# Side-chain changes in a nanobody against Callevirus Cpn10

The target was the chaperonin Cpn10 from Callevirus.

Target sequence: MKILGDRIMIKPYKENTVDEGSGMTFRPDDDNIPSAVVVMVSEELKSKGEFVNIPEVGDKVFYVRPREKGKCQYEDKDHYIIPIANIVAIL

Starting nanobody (VHH), numbered sequentially along the chain: QVQLVESGGGLVQAGGSLRLSCAASGISVSLSKMAWYRQDPGKQRALVARISVSGSTTYDDSVKGRFTISRDNAKNTVHLQMNSLKPEDTAVYYCNALSVPYAEDYWGQGTQVTVSS

Here is the predicted structure of the unmutated complex.
């Protein structure tokens, strides 16, 4: 699998973000920005040179939920492909 | 079940060497960010060495040039080669794995390293 465009694949931490439907659910009792592990990074991001501080595979990140998310199966687990612009911090 | 099992700790004289091993089961070391942490009594665990999925390494300044982290994907193990040991290196050492596909951290039970003068 290759990620295309200005996108990365993430795996959200399970605290309170799992959703059976098409979207992630944020529970009301968690005021924290959602966090995830970076699973794949588009090669186009690396080659373009348009972004500094591109996350690497295995990085923990904070992100804002995108309006639309690309849910997919990877290693038999739900993952999400999101724009890099939605990553707000590398931890 | 995911398990990390450390081995190779023990008592050694200052200036000596030890090789710590971490055998993983239930996860793939090749798809994991692997690390060694140490814990002194009454303190939080502190990073000693880390190896990323891509193979990049990070070391605490106090161990640079003396310790080497490495990964053996065929045996599903991670190692910490500890050379030129000092009494200050005495601690419990823990193997840590962040499994990238699971987004979960796993810890071993720890192995005691004791360096005598």
């Amino acid at each position: 699998m290759k990620i295309l465009g200005d996108r990365i694949m993430i795996k959200p931490y399970k605290e309170n973000t799992v959703d059976e439907g098409s979207g992630m659910t944020f529970r009301p009792d968690d005021d924290n920005i959602p966090s995830a592990v970076v699973v794949m990074v588009s090669e186009e991001l690396k080659s373009k040179g348009e972004f500094v501080n591109i996350p690497e595979v295995g990085d923990k990140v904070f992100y804002v939920r995108p309006r639309e998310k690309g849910k997919c199966q990877y290693e038999d687990k739900d993952h999400y492909i999101i724009p890099i612009a939605n990553i707000v911090a590398i931890l | 079940q995911v398990q990390l099992v450390e081995s190779g700790g023990g008592l050694v004289q200052a200036g000596g060497s030890l090789r710590l091993s971490c055998a993983a089961s239930g996860i793939s070391v090749s798809l994991s960010k692997m690390a060694w942490y140490r814990q002194d009594p009454g303190k939080q665990r502190a990073l000693v060495a880390r190896i990323s999925v891509s193979g990049s390494t990070t070391y605490d300044d106090s161990v640079k040039g003396r310790f080497t982290i490495s990964r053996d994907n065929a045996k599903n193990t991670v190692h910490l080669q500890m050379n030129s040991l000092k009494p200050e290196d005495t601690a419990v050492y823990y193997c840590n794995a962040l499994s990238v596909p699971y987004a979960e951290d796993y810890w071993g039970q720890g192995t005691q390293v004791t360096v005598s003068s």

Nothing was measured in a laboratory: all structures were computed, and each effect was judged by how a structure prediction model scored the interface.

## The CDR3 loop

The first mutant combined Leu98Phe and Tyr102Glu, both in the nanobody's CDR3. The starting design, which served as the first incumbent, had no reliable placement on the target, so neither original residue had known contacts. The pair gave a predicted loss. The mutant's position was just as uncertain, leaving no structural explanation and no way to separate the two changes.

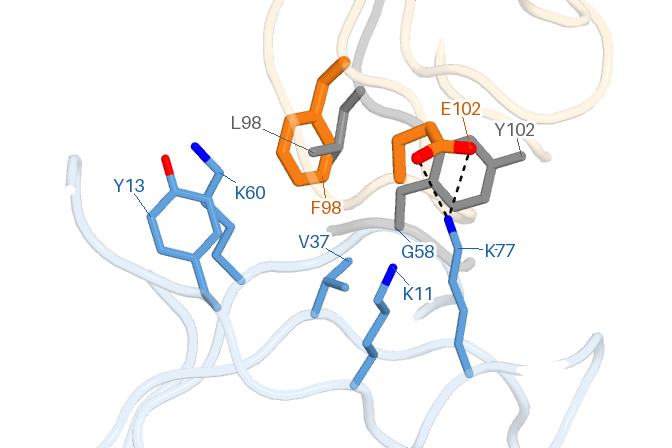
Leu98Phe and Tyr102Glu near target residues including Tyr13, Val37, Lys60 and Lys77, with old side chains in gray, new ones in orange and the target's residues in blue. In every panel, a dashed line is a polar contact in that particular model; the description keeps to bonds found in a majority of the models.

Leu98Glu, made alone, put a negative charge in place of the same leucine. This mutant ranked lower than the starting design. It too lacked a dependable pose, so contacts could not account for the result, although a need for nonpolar character at position 98 would fit.

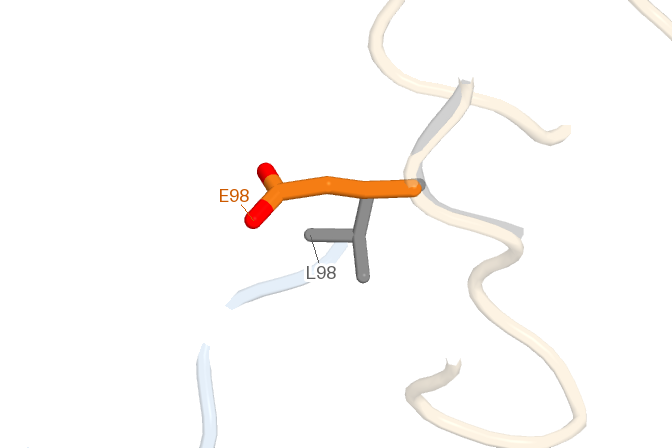
Leu98Glu, with the old binder laid onto the new pose and no target residue near enough to be drawn.

## CDR2, alone and together with CDR3

Ser52Ala removed a hydroxyl group from a CDR2 residue whose contacts were likewise unknown. The predicted gain was large, and the mutant became the incumbent. The nanobody now had a defined position, in which Ala52 only grazed the target's Glu56. So slight a contact did not explain the gain. The alanine may instead have favored a loop shape that presented its neighbors to the target.

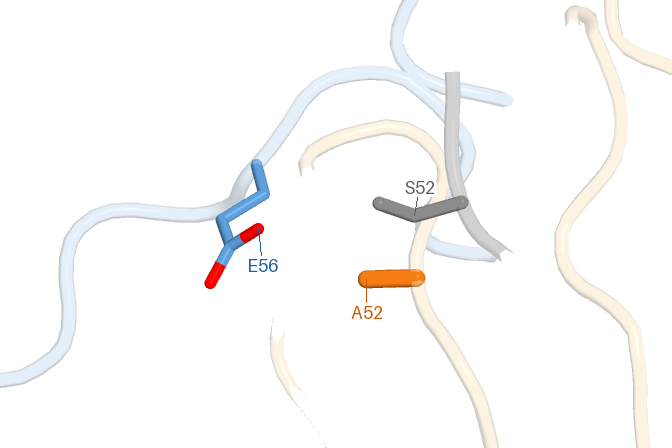
Ser52Ala beside the target's Glu56.

The adjacent nanobody residue, Val53, packed against Val57 in a target loop. Replacing it with a large aromatic residue, Val53Tyr, was predicted to impair binding severely. The model could no longer place the nanobody with confidence. A site suited to a compact valine probably had too little room for the ring.

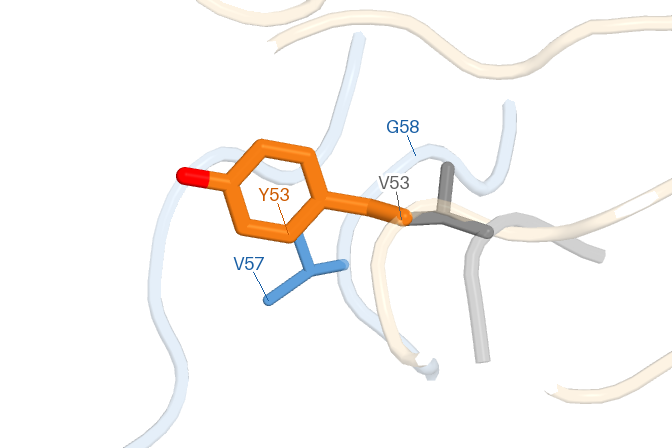
Val53Tyr with the target's Val57 and Gly58.

The next mutant paired Val53Ser with Glu104Phe. In the incumbent, Val53 lay against the target's Val57, while Glu104 of CDR3 packed against the target's Lys14 and formed a salt bridge with it. By the score, the mutant was far inferior, and it had no trustworthy pose. Serine offered less nonpolar surface and phenylalanine could not pair with a charge, so either change, or both, could have been responsible.

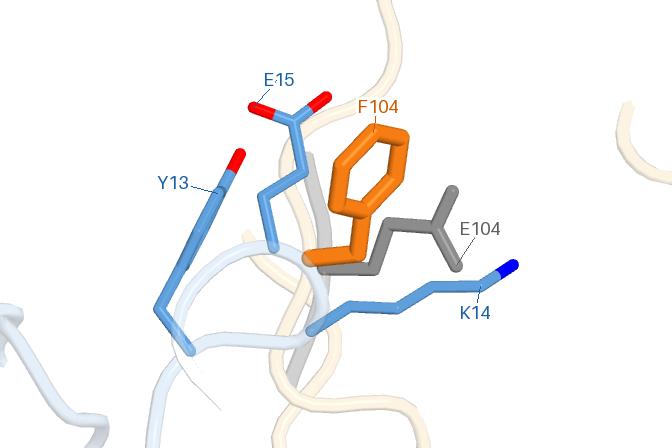
Glu104Phe with the target's Tyr13, Lys14 and Glu15.

Val53Thr kept the branched shape of the residue facing the target's Val57 but exchanged one methyl group for a hydroxyl. It ranked lower than the incumbent. Thr53 made only marginal contact with Val57, and two hydrogen bonds disappeared: one from nanobody Ser54 to target Glu56, and one between the backbones of nanobody Ala103 and target Lys14.

Other contacts formed without making up the difference. Nanobody Lys33 hydrogen-bonded to the backbone of target Gly58, while nanobody Pro101 packed against target Glu75 and made a backbone hydrogen bond to target His79. Because threonine and valine are nearly the same size, the result suggested that position 53 needed a nonpolar surface as well as a compact shape.

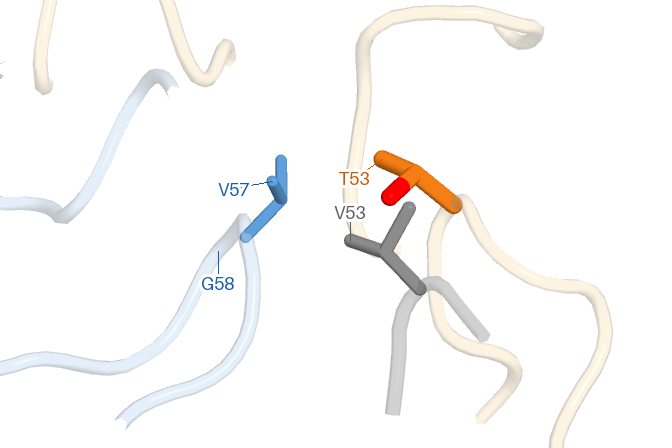
Val53Thr with the target's Val57 and Gly58.

Val53Asp and Tyr102Glu together introduced two negative charges, one at the contact with the target's Val57 and one where Tyr102 lightly brushed the target's Lys14. A large predicted loss followed, and the pose became unreliable. A carboxylate is costly to bury against valine, which agreed with the other results at position 53, but the contribution of Tyr102Glu was not isolated.

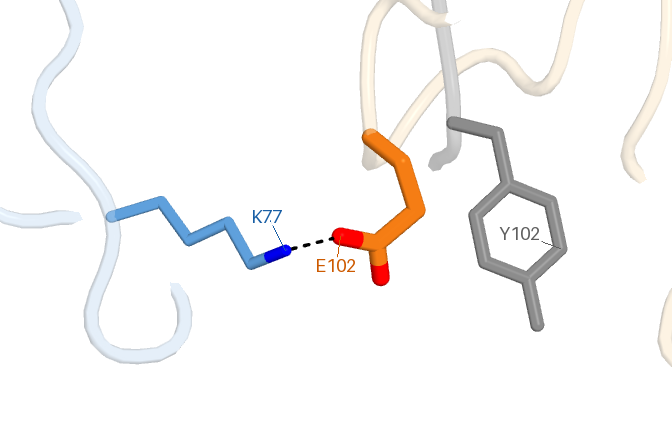
Tyr102Glu with the target's Lys77.

## Polar side chains in CDR3 and CDR2

Asp105Trp altered a CDR3 residue that both packed against and hydrogen-bonded to Tyr13, in a target loop. The mutant ranked far below the incumbent, with no dependable placement. Tryptophan could in principle stack on a tyrosine, but here it probably removed a useful hydrogen-bond acceptor and added more bulk than the site could hold.

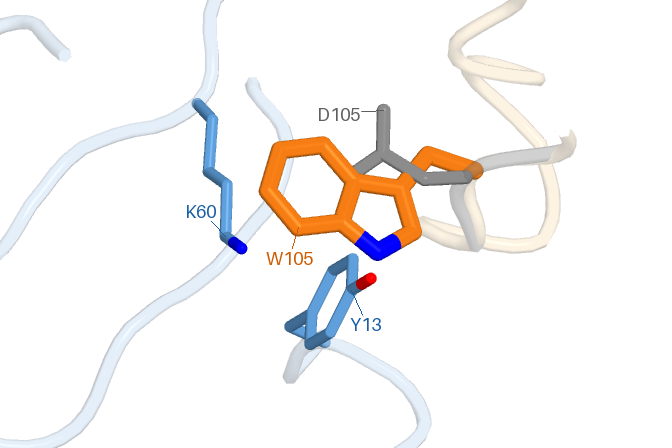
Asp105Trp laid onto the earlier design's pose, with the target's Tyr13 and Lys60.

In CDR2, Ser54 formed a hydrogen bond with the target's Glu56. Ser54Arg offered that glutamate a positively charged partner. The change was predicted to impair binding greatly, and no convincing pose remained. Opposite charges were evidently not enough. The short serine may have supplied a hydrogen bond at a distance that the much longer arginine could not match.

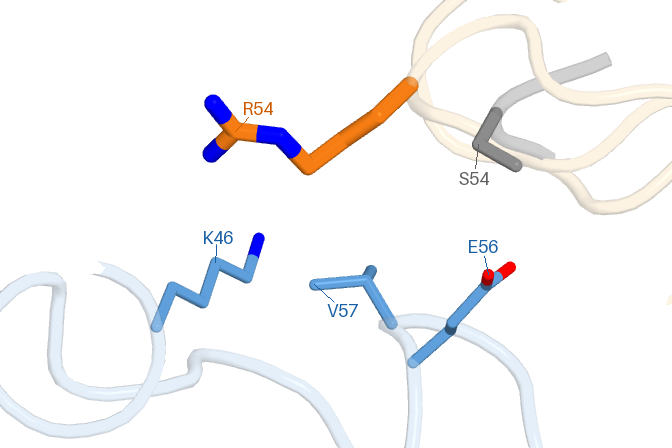
Ser54Arg with the target's Lys46, Glu56 and Val57.

Arg50Met removed a positive charge from a CDR2 position that had no consistent contact with the target. The mutant ranked about level with the incumbent and was not carried forward. Met50 made no lasting contact either, which suggested that this side chain contributed little to the interface.

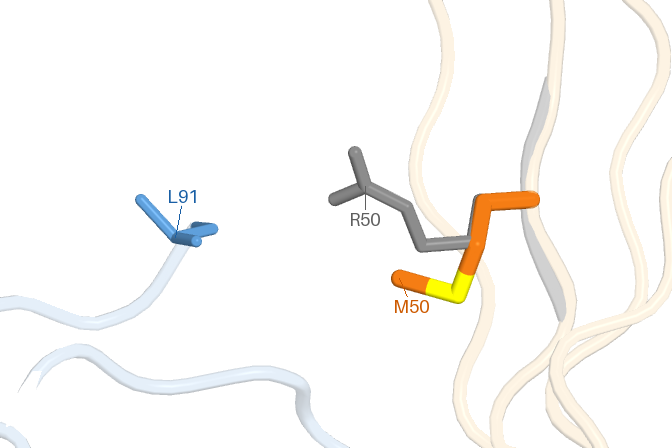
Arg50Met with the target's Leu91.

## CDR3 and the target's strands

In the incumbent, nanobody Leu98 packed against three target residues: Tyr13, and the strand residues Val37 and Lys60. Leu98Val shortened the side chain while keeping it nonpolar. The result was a large predicted loss, with the nanobody's position left uncertain. Valine probably could not reach across all three partners.

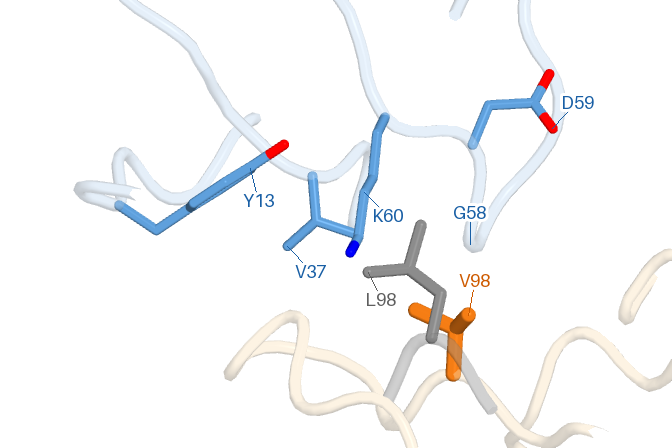
Leu98Val with the target's Tyr13, Val37, Gly58, Asp59 and Lys60.

Nearby, nanobody Val100 rested on Val37 and Val39 in a target strand. Val100Pro substituted a ring of similar size. This mutant proved far inferior by the score and could not be placed reliably. Proline restricts the backbone and presents a different surface, either of which could have disturbed a close fit against the two valines.

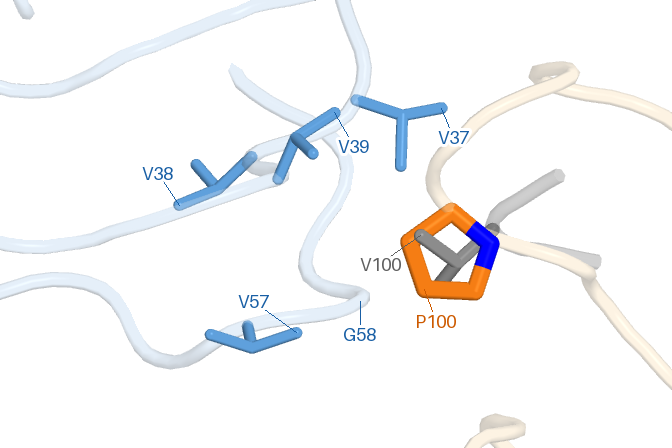
Val100Pro with the target's Val37, Val38, Val39, Val57 and Gly58.

Leu98Ile preserved both the size and the nonpolar character of the residue lying against the target's Tyr13, Val37 and Lys60. It ranked far lower than the incumbent, again without a credible pose. Isoleucine, like valine, branches next to the backbone, whereas leucine branches one carbon farther out. Since every replacement tried here had ranked lower, the site appeared to require leucine's particular shape.

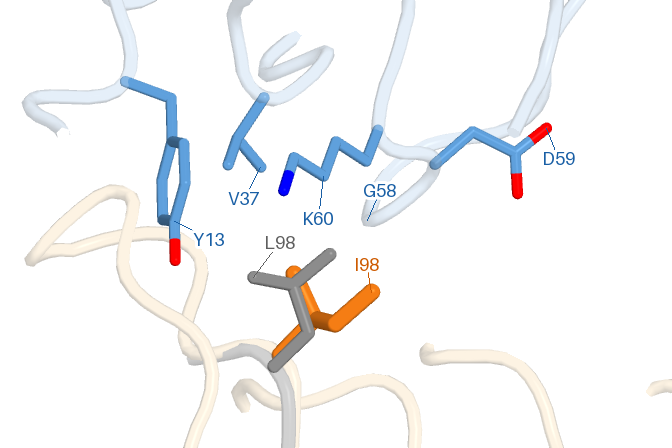
Leu98Ile with the target's Tyr13, Val37, Gly58, Asp59 and Lys60.

## CDR1 and the middle of CDR3

Lys33, in CDR1, made only glancing contacts with the target's Gly58, Asp59, Lys60 and Leu91. Lys33Arg kept the positive charge on a longer side chain. It was predicted to improve binding, and the mutant, which retained Ala52, became the incumbent. Arg33 formed a hydrogen bond to the backbone of Leu91, the last residue of the target chain shown. The reach and multiple donors of the guanidinium group probably allowed one well-defined interaction to replace several loose ones.

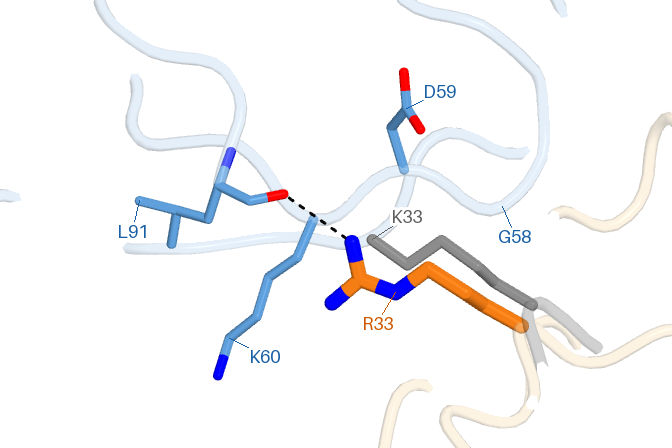
Lys33Arg with the target's Gly58, Asp59, Lys60 and Leu91.

Val100Leu added one carbon to the residue packed on the target's Val37 and Val39, and moved its branch point outward. Against the new incumbent it produced a large predicted loss, and the pose was no longer dependable. Taken with the proline mutant, this suggested that the two target valines selected for a particular shape and would not accept just any nonpolar side chain.

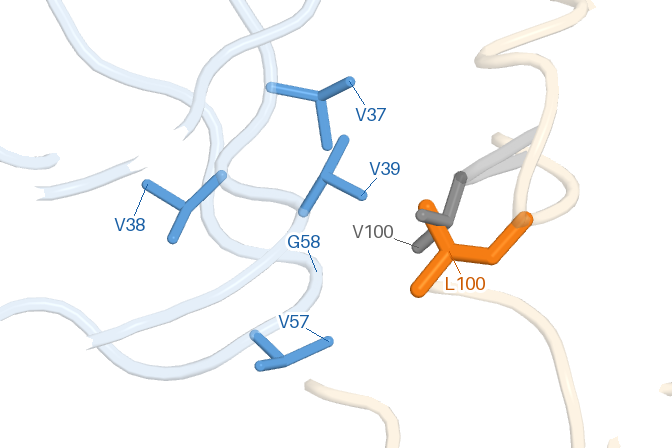
Val100Leu with the target's Val37, Val38, Val39, Val57 and Gly58.

Pro101Ser and Glu104Gln were made together in CDR3. Pro101 had only skimmed the target's Lys11 and Lys77, whereas Glu104 packed against the target's Lys14 and formed a salt bridge with it. The double mutant was superior by the score and replaced the incumbent.

Ser101 kept a faint contact with Lys11. Gln104 still packed against Lys14, but in place of the salt bridge it made a hydrogen bond to the target's Asn16. A second salt bridge, between nanobody Asp105 and target Lys60, was also lost. The new hydrogen bond or a less constrained loop may have outweighed these losses, but neither change was tested alone, so the gain belonged to the pair.

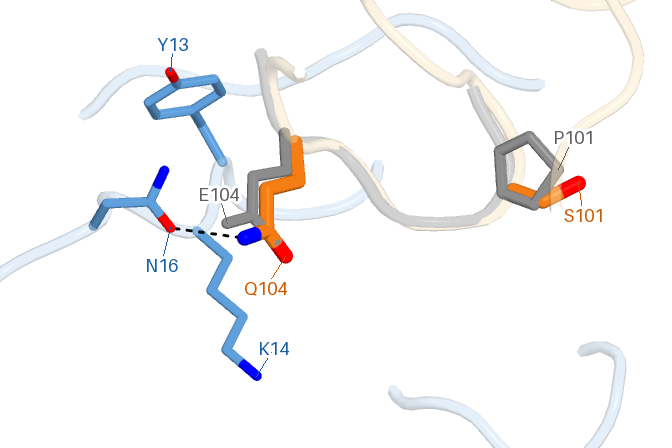
Glu104Gln and Pro101Ser with the target's Tyr13, Lys14 and Asn16.

## The assembled complex

The best design carried Lys33Arg, Ser52Ala, Pro101Ser and Glu104Gln. It ranked far higher than the starting nanobody, although its predicted interface was only moderately confident.

Final sequence: QVQLVESGGGLVQAGGSLRLSCAASGISVSLSRMAWYRQDPGKQRALVARIAVSGSTTYDDSVKGRFTISRDNAKNTVHLQMNSLKPEDTAVYYCNALSVSYAQDYWGQGTQVTVSS

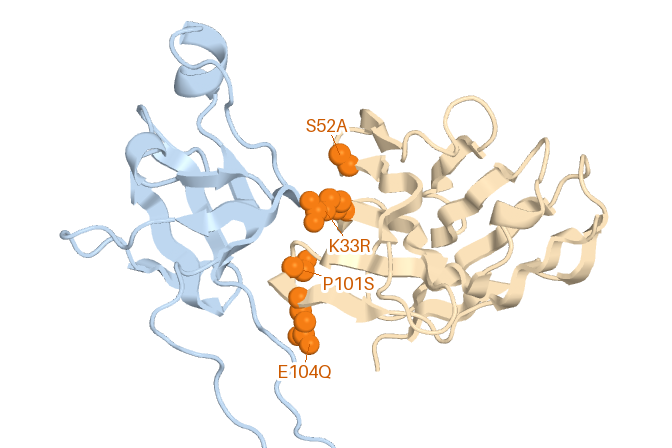
The whole final complex, with the target in pale blue, the nanobody in pale orange and the side chains that differ from the start as orange spheres.

## What the predictions favor at this site

The predictions favored closely fitted nonpolar side chains at three nanobody positions. These were leucine at 98 against the target's Tyr13, Val37 and Lys60, valine at 100 against its Val37 and Val39, and valine at 53 against its Val57. Nanobody Ala103 added packing against target Lys11 and Val37 and a backbone hydrogen bond to Lys14, although it was never varied.

Around this packing, the model favored polar groups of suitable reach: nanobody Arg33 to the backbone of target Leu91, Ser54 to Glu56, Asp105 to Tyr13, and Gln104 to Asn16. The glutamine was supported only in combination with Ser101. Alanine was strongly preferred to serine at position 52 despite making little contact, while arginine and methionine served about equally at position 50.

The changes to avoid, by these predictions, were bulky replacements at positions 53, 54 and 105, polar side chains at 53, and even conservative exchanges at 98 and 100. Matching the shape of the target's surface appeared to matter more than adding nonpolar bulk or opposite charge.